User: The target is a GATA-type domain-containing protein from Cyanobacteriota.

Target sequence: MLVILQKEQILSTDSVCQNCLWANQQGSPRWQGGKLSCGHCLGTSEPRQPQLYECQMGFRLVNIV

Starting antibody Fv, with VH and VL each numbered sequentially: VH: QVQLVQSGAEVKKPGASVKVSCKASGYTFTDKNIHWVRQAPGQGLEWVGWINIKYNLAFYAQKFRGRVTMTRDTSISTAYMELSRLRSDDTAVYYCARVTILRGRAILKYWGRGTLVTVSS VL: QAVLTQPPSVSGAPGQRVTISCTGSSSNIGDDSDVHWYQQLPGTAPKLLIYGNSNRPSGVPDRFSGSKSGTSASLAITGLQAEDEADYYCQSVDDERNDMVFGGGTQLTVL

Predicted starting complex, target first:
């Protein structure tokens, strides 16, 4: 499940992505198989840290399993 | 009824800055994002960027990064676009447009009438 | 230069059918991105004509239709009327550029 990190808050993608022209037809992030098509992966060399993403709006996202 | 009322035409010299306003009414201002799109005389539409009104977070087209700033004032339901270091090819009508949700899709349905910015020496 | 390619102009006689093409790439139309169409009459702001590839907003006549296939989209106008004389723009998002992108526009002339 993708969530948005904003100033130490966790936001639902539903509260943000419904107004986003880069979202899928359900108003959700275009997310499949660990790839965010409405954004990009932020590189990390730390294998123990969760993978971060950045959407086209500049929000930071993390996938919570 | 949704309305977007833009500020009046501006004439600027090269190197100056311009700040265009877009006053929204007919909806809760913080609920919908605002896009800015420009059109040079006789030319096509060109996206400048957008702002998330609720969180005050803006994203700009690659061409304008470093020269454009998008802000808003929620107390007067107004969005702003400021373009700096103007040059003659920035002469255009600048539109604000509001996101609307139709069948679960975000789209640009409501547009301001546009603000003509003329940059000439 | 426009990321999405449209013919600069098309024309047709009243009552005829015309189509306007919009050609992109795998990073925009060929991705999971929607295509939207706008009509612009002289001196006015763009008006949403088609959204989500093929949907008509309220108030748009059913003689306007849209479709998407591969890396291309098409706007079709049947029963052409003099009032259809306008500029038409396709619009998508581009995942490699990280931009909203428009076609260069098509001037429709009704003969």
């Amino acid at each position: 499940m993708l969530v948005i990190l904003q100033k130490e808050q966790i936001l639902s993608t539903d509260s943000v992505c419904q107004n986003c022209l880069w979202a899928n037809q359900q108003g959700s992030p275009r997310w499949q198989g660990g790839k965010l098509s409405c954004g990009h992966c932020l590189g990390t060399s730390e294998p123990r840290q969760p993978q971060l993403y950045e959407c086209q709006m500049g929000f930071r996202l993390v996938n919570i399993v | 009824q949704v309305q977007l009322v833009q500020s009046g035409a501006e004439v600027k010299k090269p190197g100056a800055s311009v700040k265009v306003s877009c006053k929204a009414s007919g909806y809760t201002f913080t609920d919908k994002n605002i896009h800015w799109v420009r059109q040079a005389p006789g030319q096509g539409l060109e996206w400048v960027g957008w702002i998330n009104i609720k969180y005050n977070l803006a994203f700009y087209a690659q061409k304008f990064r470093g020269r454009v700033t998008m802000t808003r004032d929620t107390s007067i339901s107004t969005a702003y676009m400021e373009l700096s270091r103007l040059r003659s090819d920035d002469t255009a009508v600048y539109y604000c447009a509001r996101v609307t949700i139709l069948r679960g899709r975000a789209i640009l349905k409501y547009w301001g009438r546009g603000t003509l910015v003329t940059v000439s020496s | 230069q426009a990321v999405l390619t449209q013919p600069p102009s098309v024309s047709g006689a009243p009552g005829q059918r015309v189509t306007i093409s919009c050609t992109g790439s795998s990073s925009n139309i060929g991705d999971d991105s929607d295509v939207h169409w706008y009509q612009q009459l002289p001196g006015t702001a763009p008006k949403l004509l088609i959204y989500g590839n093929s949907n008509r907003p309220s108030g748009v006549p059913d003689r306007f239709s849209g479709s998407k296939s591969g890396t291309s989209a098409s706007l079709a106008i049947t029963g052409l009327q003099a009032e259809d004389e306008a500029d038409y723009y396709c619009q998508s998002v581009d995942d490699e550029r990280n931009d909203m992108v428009f076609g260069g526009g098509t001037q429709l002339t009704v003969l």

All structures and binding effects here are computed predictions, not measurements.

The first step is VH D31S, in CDR-H1, where the aspartate's backbone hydrogen-bonds to target N19. Good or bad for binding?

Model: Neither, by prediction. Serine makes the same backbone bond, which probably explains why the side chain matters little. The starting design stays.

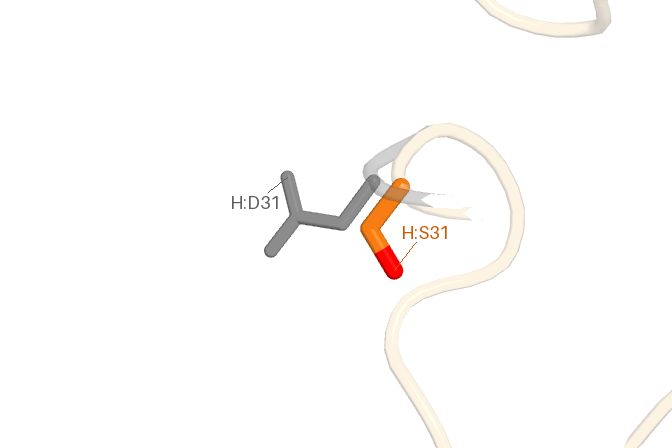
VH D31S, with the old side chain gray and the new one orange; target residues, blue in close-ups, are too distant to appear here. Each close-up shows one of several predicted models, with close polar atoms joined by dashes; the text counts only contacts that most of the models share.

User: In CDR-H2, VH L57 rests against target G58 and F59. Does binding get worse or better with VH L57R?

Model: Better, the prediction says. Arginine hydrogen-bonds to target Q6 and the backbone of M57 and G58, while lying against M57 and F59. Its long stem and polar tip seem to suit a greasy patch edged with hydrogen-bond acceptors. This becomes the best design so far.

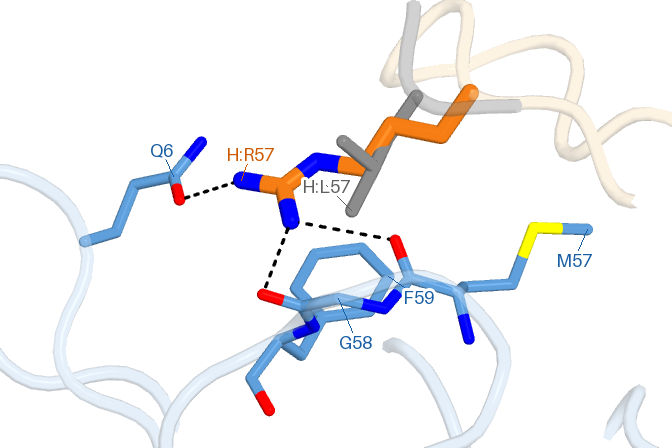
VH L57R with target Q6, M57, G58 and F59.

User: VL M100, in CDR-L3, touches target L21. True or false: VL M100Y binds less tightly than the best design so far.

Model: True; it is predicted to bind far less tightly. No reliable bound arrangement emerges, so its contacts are unknown. A rigid ring may not fit where flexible methionine did. Methionine stays.

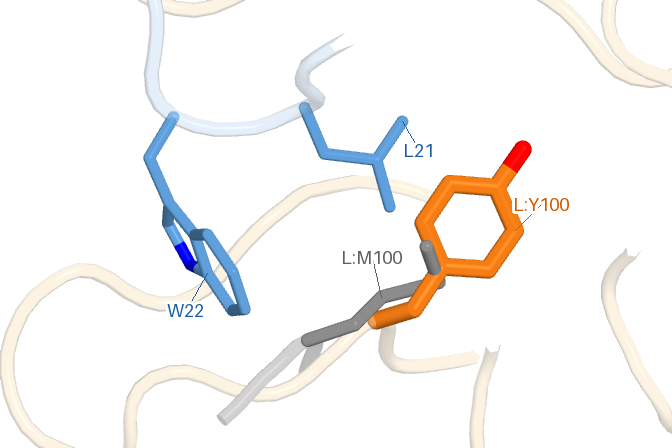
VL M100Y with target L21 and W22.

User: VH Y55, in CDR-H2, lies against target L11, V16 and F59. What is your best estimate: does VH Y55F strengthen, weaken or preserve binding?

Model: Preserves it, by this estimate. Phenylalanine covers the same hydrophobic residues, suggesting that the ring matters more than the hydroxyl. The substitution is not carried forward.

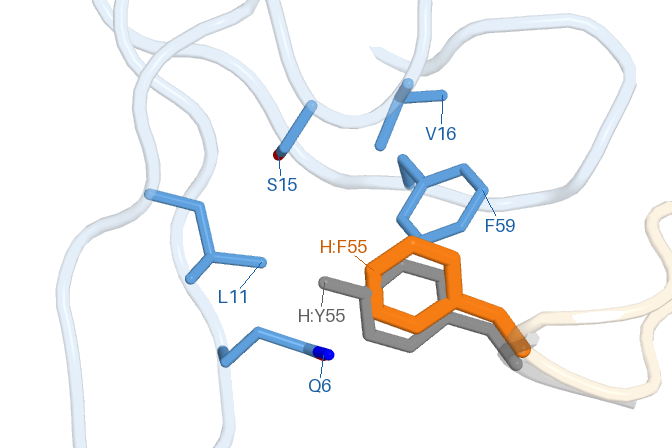
VH Y55F with target Q6, L11, S15, V16 and F59.

User: The next step combines VH R103I, I107W and L108R in CDR-H3. VH R103 grazes target Q25, while VH I107 brushes target L21 and VH L108 sits against it. Is this variant a stronger binder than the best design so far?

Model: No, it is predicted to be weaker. VH I103 settles against target Q25 and Q26, but neither VH W107 nor VH R108 holds a lasting contact. Lost hydrophobic cover for target L21 may be the cost, though no single substitution can be blamed. All three are dropped.

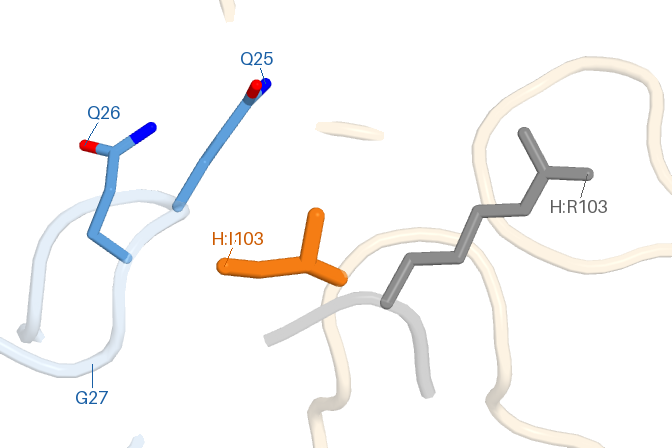
VH R103I with target Q25, Q26 and G27.

User: VL D34, in CDR-L1, hydrogen-bonds to target Q25. Good or bad for binding: VL D34N?

Model: Neither good nor bad, as modelled. Asparagine touches target Q25 without that bond, and VH R105 loses its own bond to it. A new one from the VL S33 backbone may compensate. Aspartate stays.

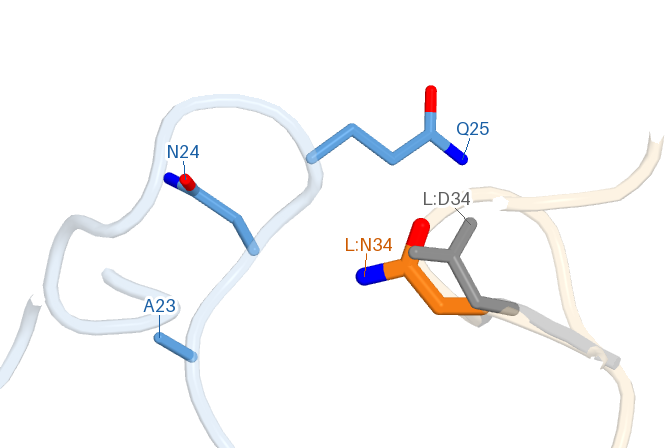
VL D34N with target A23, N24 and Q25.

User: VL V93, in CDR-L3, nestles against target L21 and W22. Is binding worse or better with VL V93T?

Model: Most likely neither, by prediction. Threonine keeps both contacts, probably because its shape is so close to valine's. Valine is retained.

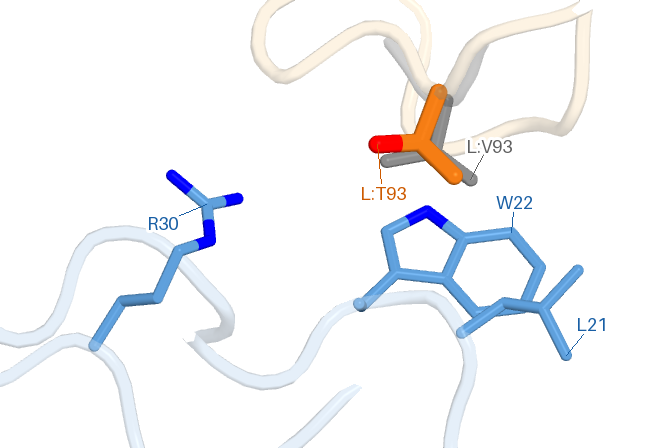
VL V93T with target L21, W22 and R30.

User: VL D34P replaces the aspartate that bonds to target Q25 with proline. True or false: this binds less tightly than the best design so far.

Model: False; computed binding is roughly equal. Proline makes no persistent target contact, and the bond from VH R105 to target Q25 also disappears. These polar links apparently add little, perhaps because water can replace them. The design is left unchanged.

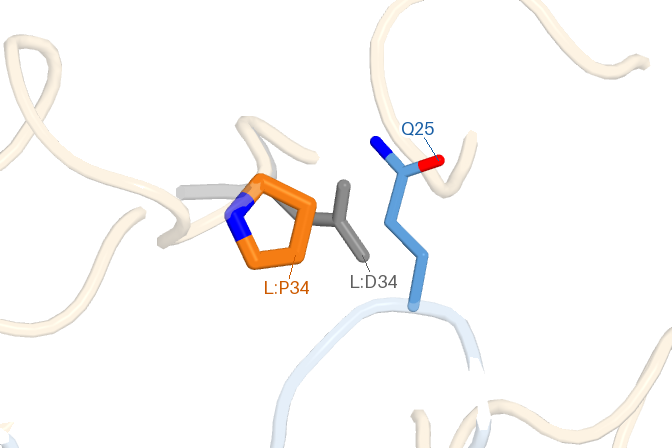
VL D34P with target Q25.

User: VH R57 hydrogen-bonds to target Q6 and the backbone of M57 and G58, and leans on M57 and F59. Would you estimate that VH R57I strengthens, weakens or preserves binding?

Model: Weakens it greatly, by this estimate, and the complex cannot be modelled with confidence. Isoleucine cannot supply arginine's side-chain hydrogen bonds. Neither could the starting leucine, so branching close to the backbone may be an added problem. Arginine stays.

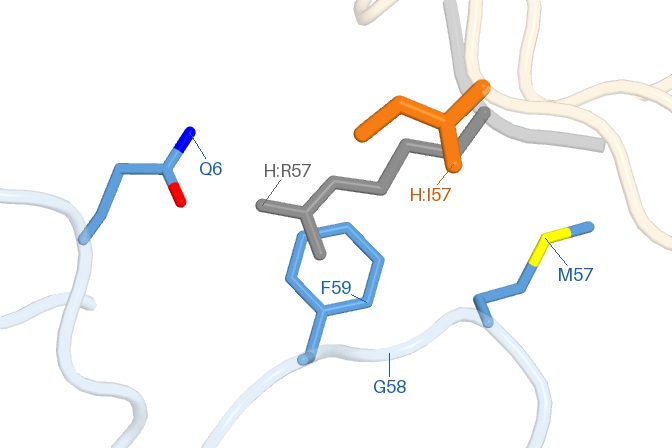
VH R57I, laid onto the earlier design's pose, with target Q6, M57, G58 and F59.

User: VH R57F puts a ring in place of that same arginine, beside target Q6, M57, G58 and F59. Is it a stronger binder than the best design so far?

Model: No, it is predicted to be far weaker, again with no dependable placement on the target. The ring lacks hydrogen-bond donors and may be too broad and stiff for this spot. Arginine is kept.

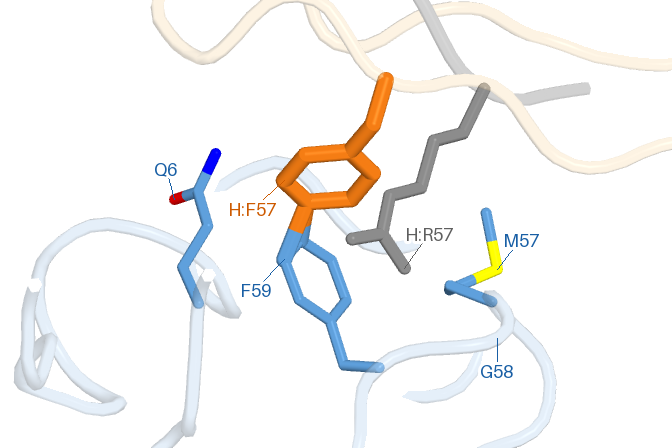
VH R57F with target Q6, M57, G58 and F59.

User: VH N52, also in CDR-H2, touches target M57. Good or bad for binding: VH N52I?

Model: Bad, by a large predicted margin. There is no trustworthy bound structure to explain why. Asparagine may help shape the loop, or isoleucine may crowd its neighbours. The substitution is dropped.

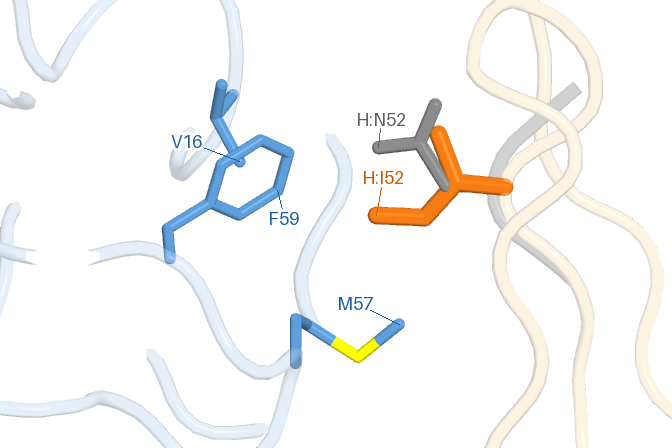
VH N52I with target V16, M57 and F59.

User: VL D95, in CDR-L3, forms a salt bridge with target R30. Does binding get worse or better with VL D95F?

Model: Better, according to the prediction. Phenylalanine lies against target W22, R30 and C38, and the VL D32 backbone gains a hydrogen bond to target R30. Burying this surface under a ring plausibly outweighs a salt bridge that competes with water. This is now the best design so far.

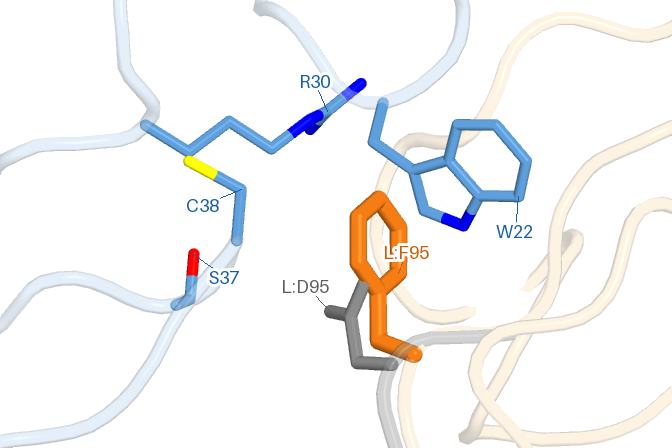
VL D95F with target W22, R30, S37 and C38.

User: VH Y55F returns on this new background, where the tyrosine still touches target L11, V16 and F59. True or false: it binds less tightly than the best design so far.

Model: False; predicted binding is about equal. Phenylalanine keeps those contacts and also touches target Q6. The hydroxyl again looks dispensable, but tyrosine stays.

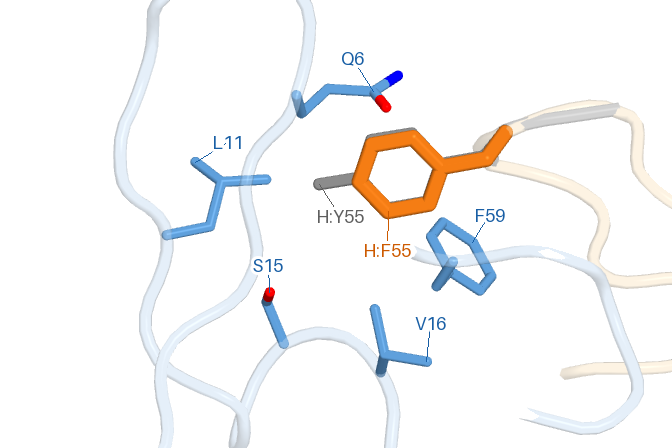
VH Y55F with target Q6, L11, S15, V16 and F59.

User: VL V93I enlarges the valine beside target L21 and W22. By your best estimate, does it strengthen, weaken or preserve binding?

Model: Preserves it, as computed. Isoleucine meets the same residues, as threonine did, so the site seems to accept various beta-branched side chains. Valine remains.

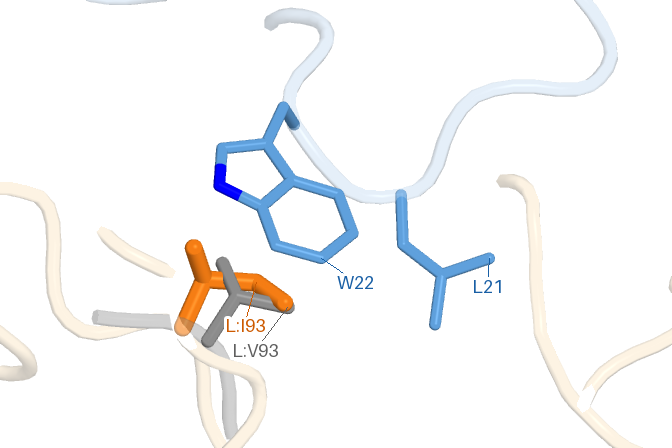
VL V93I with target L21 and W22.

User: This step combines VH W50V with VL D32Q and D99I. VH W50, in CDR-H2, presses against target C20, W22 and M57 and hydrogen-bonds to Q56. The VL D32 backbone bonds to target R30, and VL D99 only skims target W22. Is the variant stronger than the best design so far?

Model: No, weaker in the prediction. VH V50 reaches only target M57, while VL Q32 and I99 behave much like the residues they replace. Losing tryptophan's broad surface is the likeliest cause, although this step does not isolate it. None is kept.

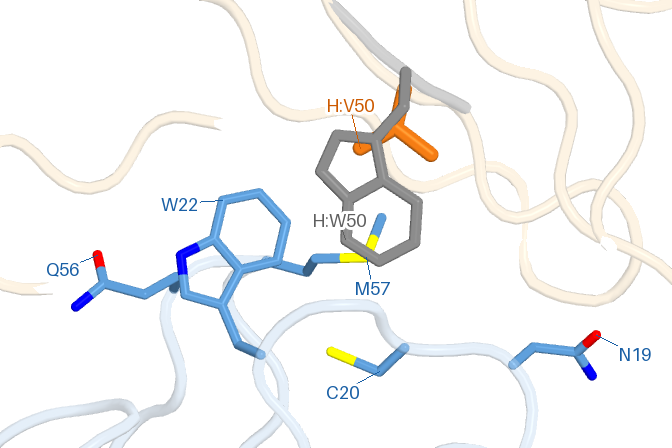
VH W50V with target N19, C20, W22, Q56 and M57.

User: Next is VH D31Y with VL N98Y and M100A. The VH D31 backbone bonds to target N19. In CDR-L3, VL N98 grazes target W22 and Q56, and VL M100 touches target L21. Good or bad for binding?

Model: Good, by prediction. VH Y31 keeps the backbone bond. VL Y98 lies against target C38 and Q56 and hydrogen-bonds to the G39 backbone, while VL A100 and VH H35 now touch target W22. The VL tyrosine may extend the interface while alanine allows a closer fit, but their shares cannot be separated. All three substitutions enter the best design so far.

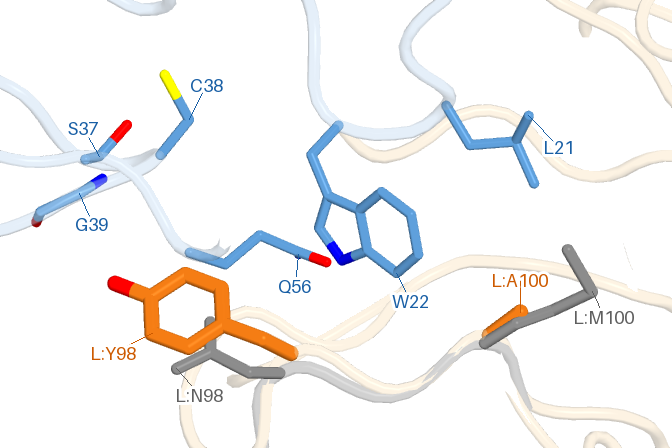
VL N98Y and M100A with target L21, W22, S37, C38, G39 and Q56.

User: VH F59, in CDR-H2, rests on target Q56 and M57. Is binding worse or better with VH F59S?

Model: Most likely neither, as modelled. Serine still touches both and adds a hydrogen bond to the target Q56 backbone. That may offset the bonds lost from VH W50 to target Q56 and from VH R57 to target M57. Phenylalanine stays.

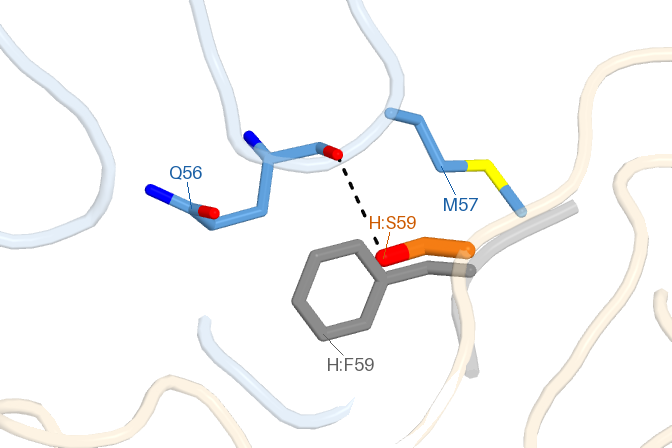
VH F59S with target Q56 and M57.

User: Which design is best overall, and what does this target want from a binder?

Model: The best carries VH D31Y and L57R with VL D95F, N98Y and M100A. It is predicted to bind far better than the start, with moderate confidence in the modelled interface.

Its sequence: VH: QVQLVQSGAEVKKPGASVKVSCKASGYTFTYKNIHWVRQAPGQGLEWVGWINIKYNRAFYAQKFRGRVTMTRDTSISTAYMELSRLRSDDTAVYYCARVTILRGRAILKYWGRGTLVTVSS VL: QAVLTQPPSVSGAPGQRVTISCTGSSSNIGDDSDVHWYQQLPGTAPKLLIYGNSNRPSGVPDRFSGSKSGTSASLAITGLQAEDEADYYCQSVDFERYDAVFGGGTQLTVL

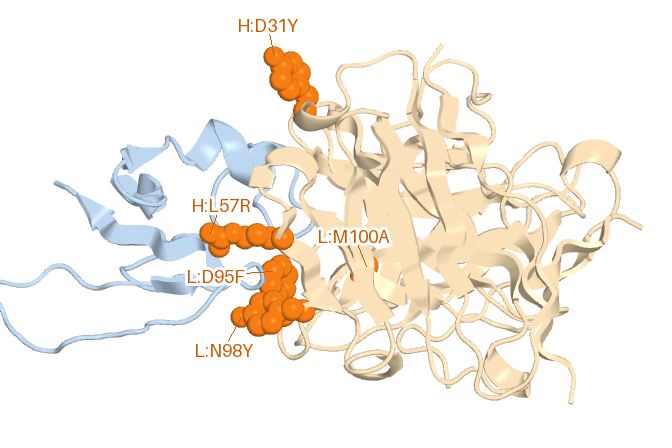
The whole final complex, with the target pale blue, the binder pale orange and side chains that differ from the start as orange spheres.

The predictions favor hydrophobic and aromatic cover around target L21, W22, C38 and M57. That means phenylalanine at VL 95 and, judging from combined substitutions only, tryptophan at VH 50, leucine at VH 108, and tyrosine at VL 98 alongside a small residue at VL 100. They also favor arginine at VH 57, bonding to target Q6 and the backbone of M57 and G58, and keeping asparagine at VH 52.

There is latitude elsewhere. VH 55 takes tyrosine or phenylalanine, VH 59 tolerates serine, and VL 93 accepts valine, threonine or isoleucine. VH 31 contacts the target through its backbone, and the bond from VL 34 to target Q25 appears optional.

The predictions argue most strongly against isoleucine or phenylalanine at VH 57, isoleucine at VH 52 and tyrosine at VL 100. They also disfavor the combinations that remove VH W50 or VH L108. Added hydrophobic bulk seems to help only where it has room and displaces no important polar side chain.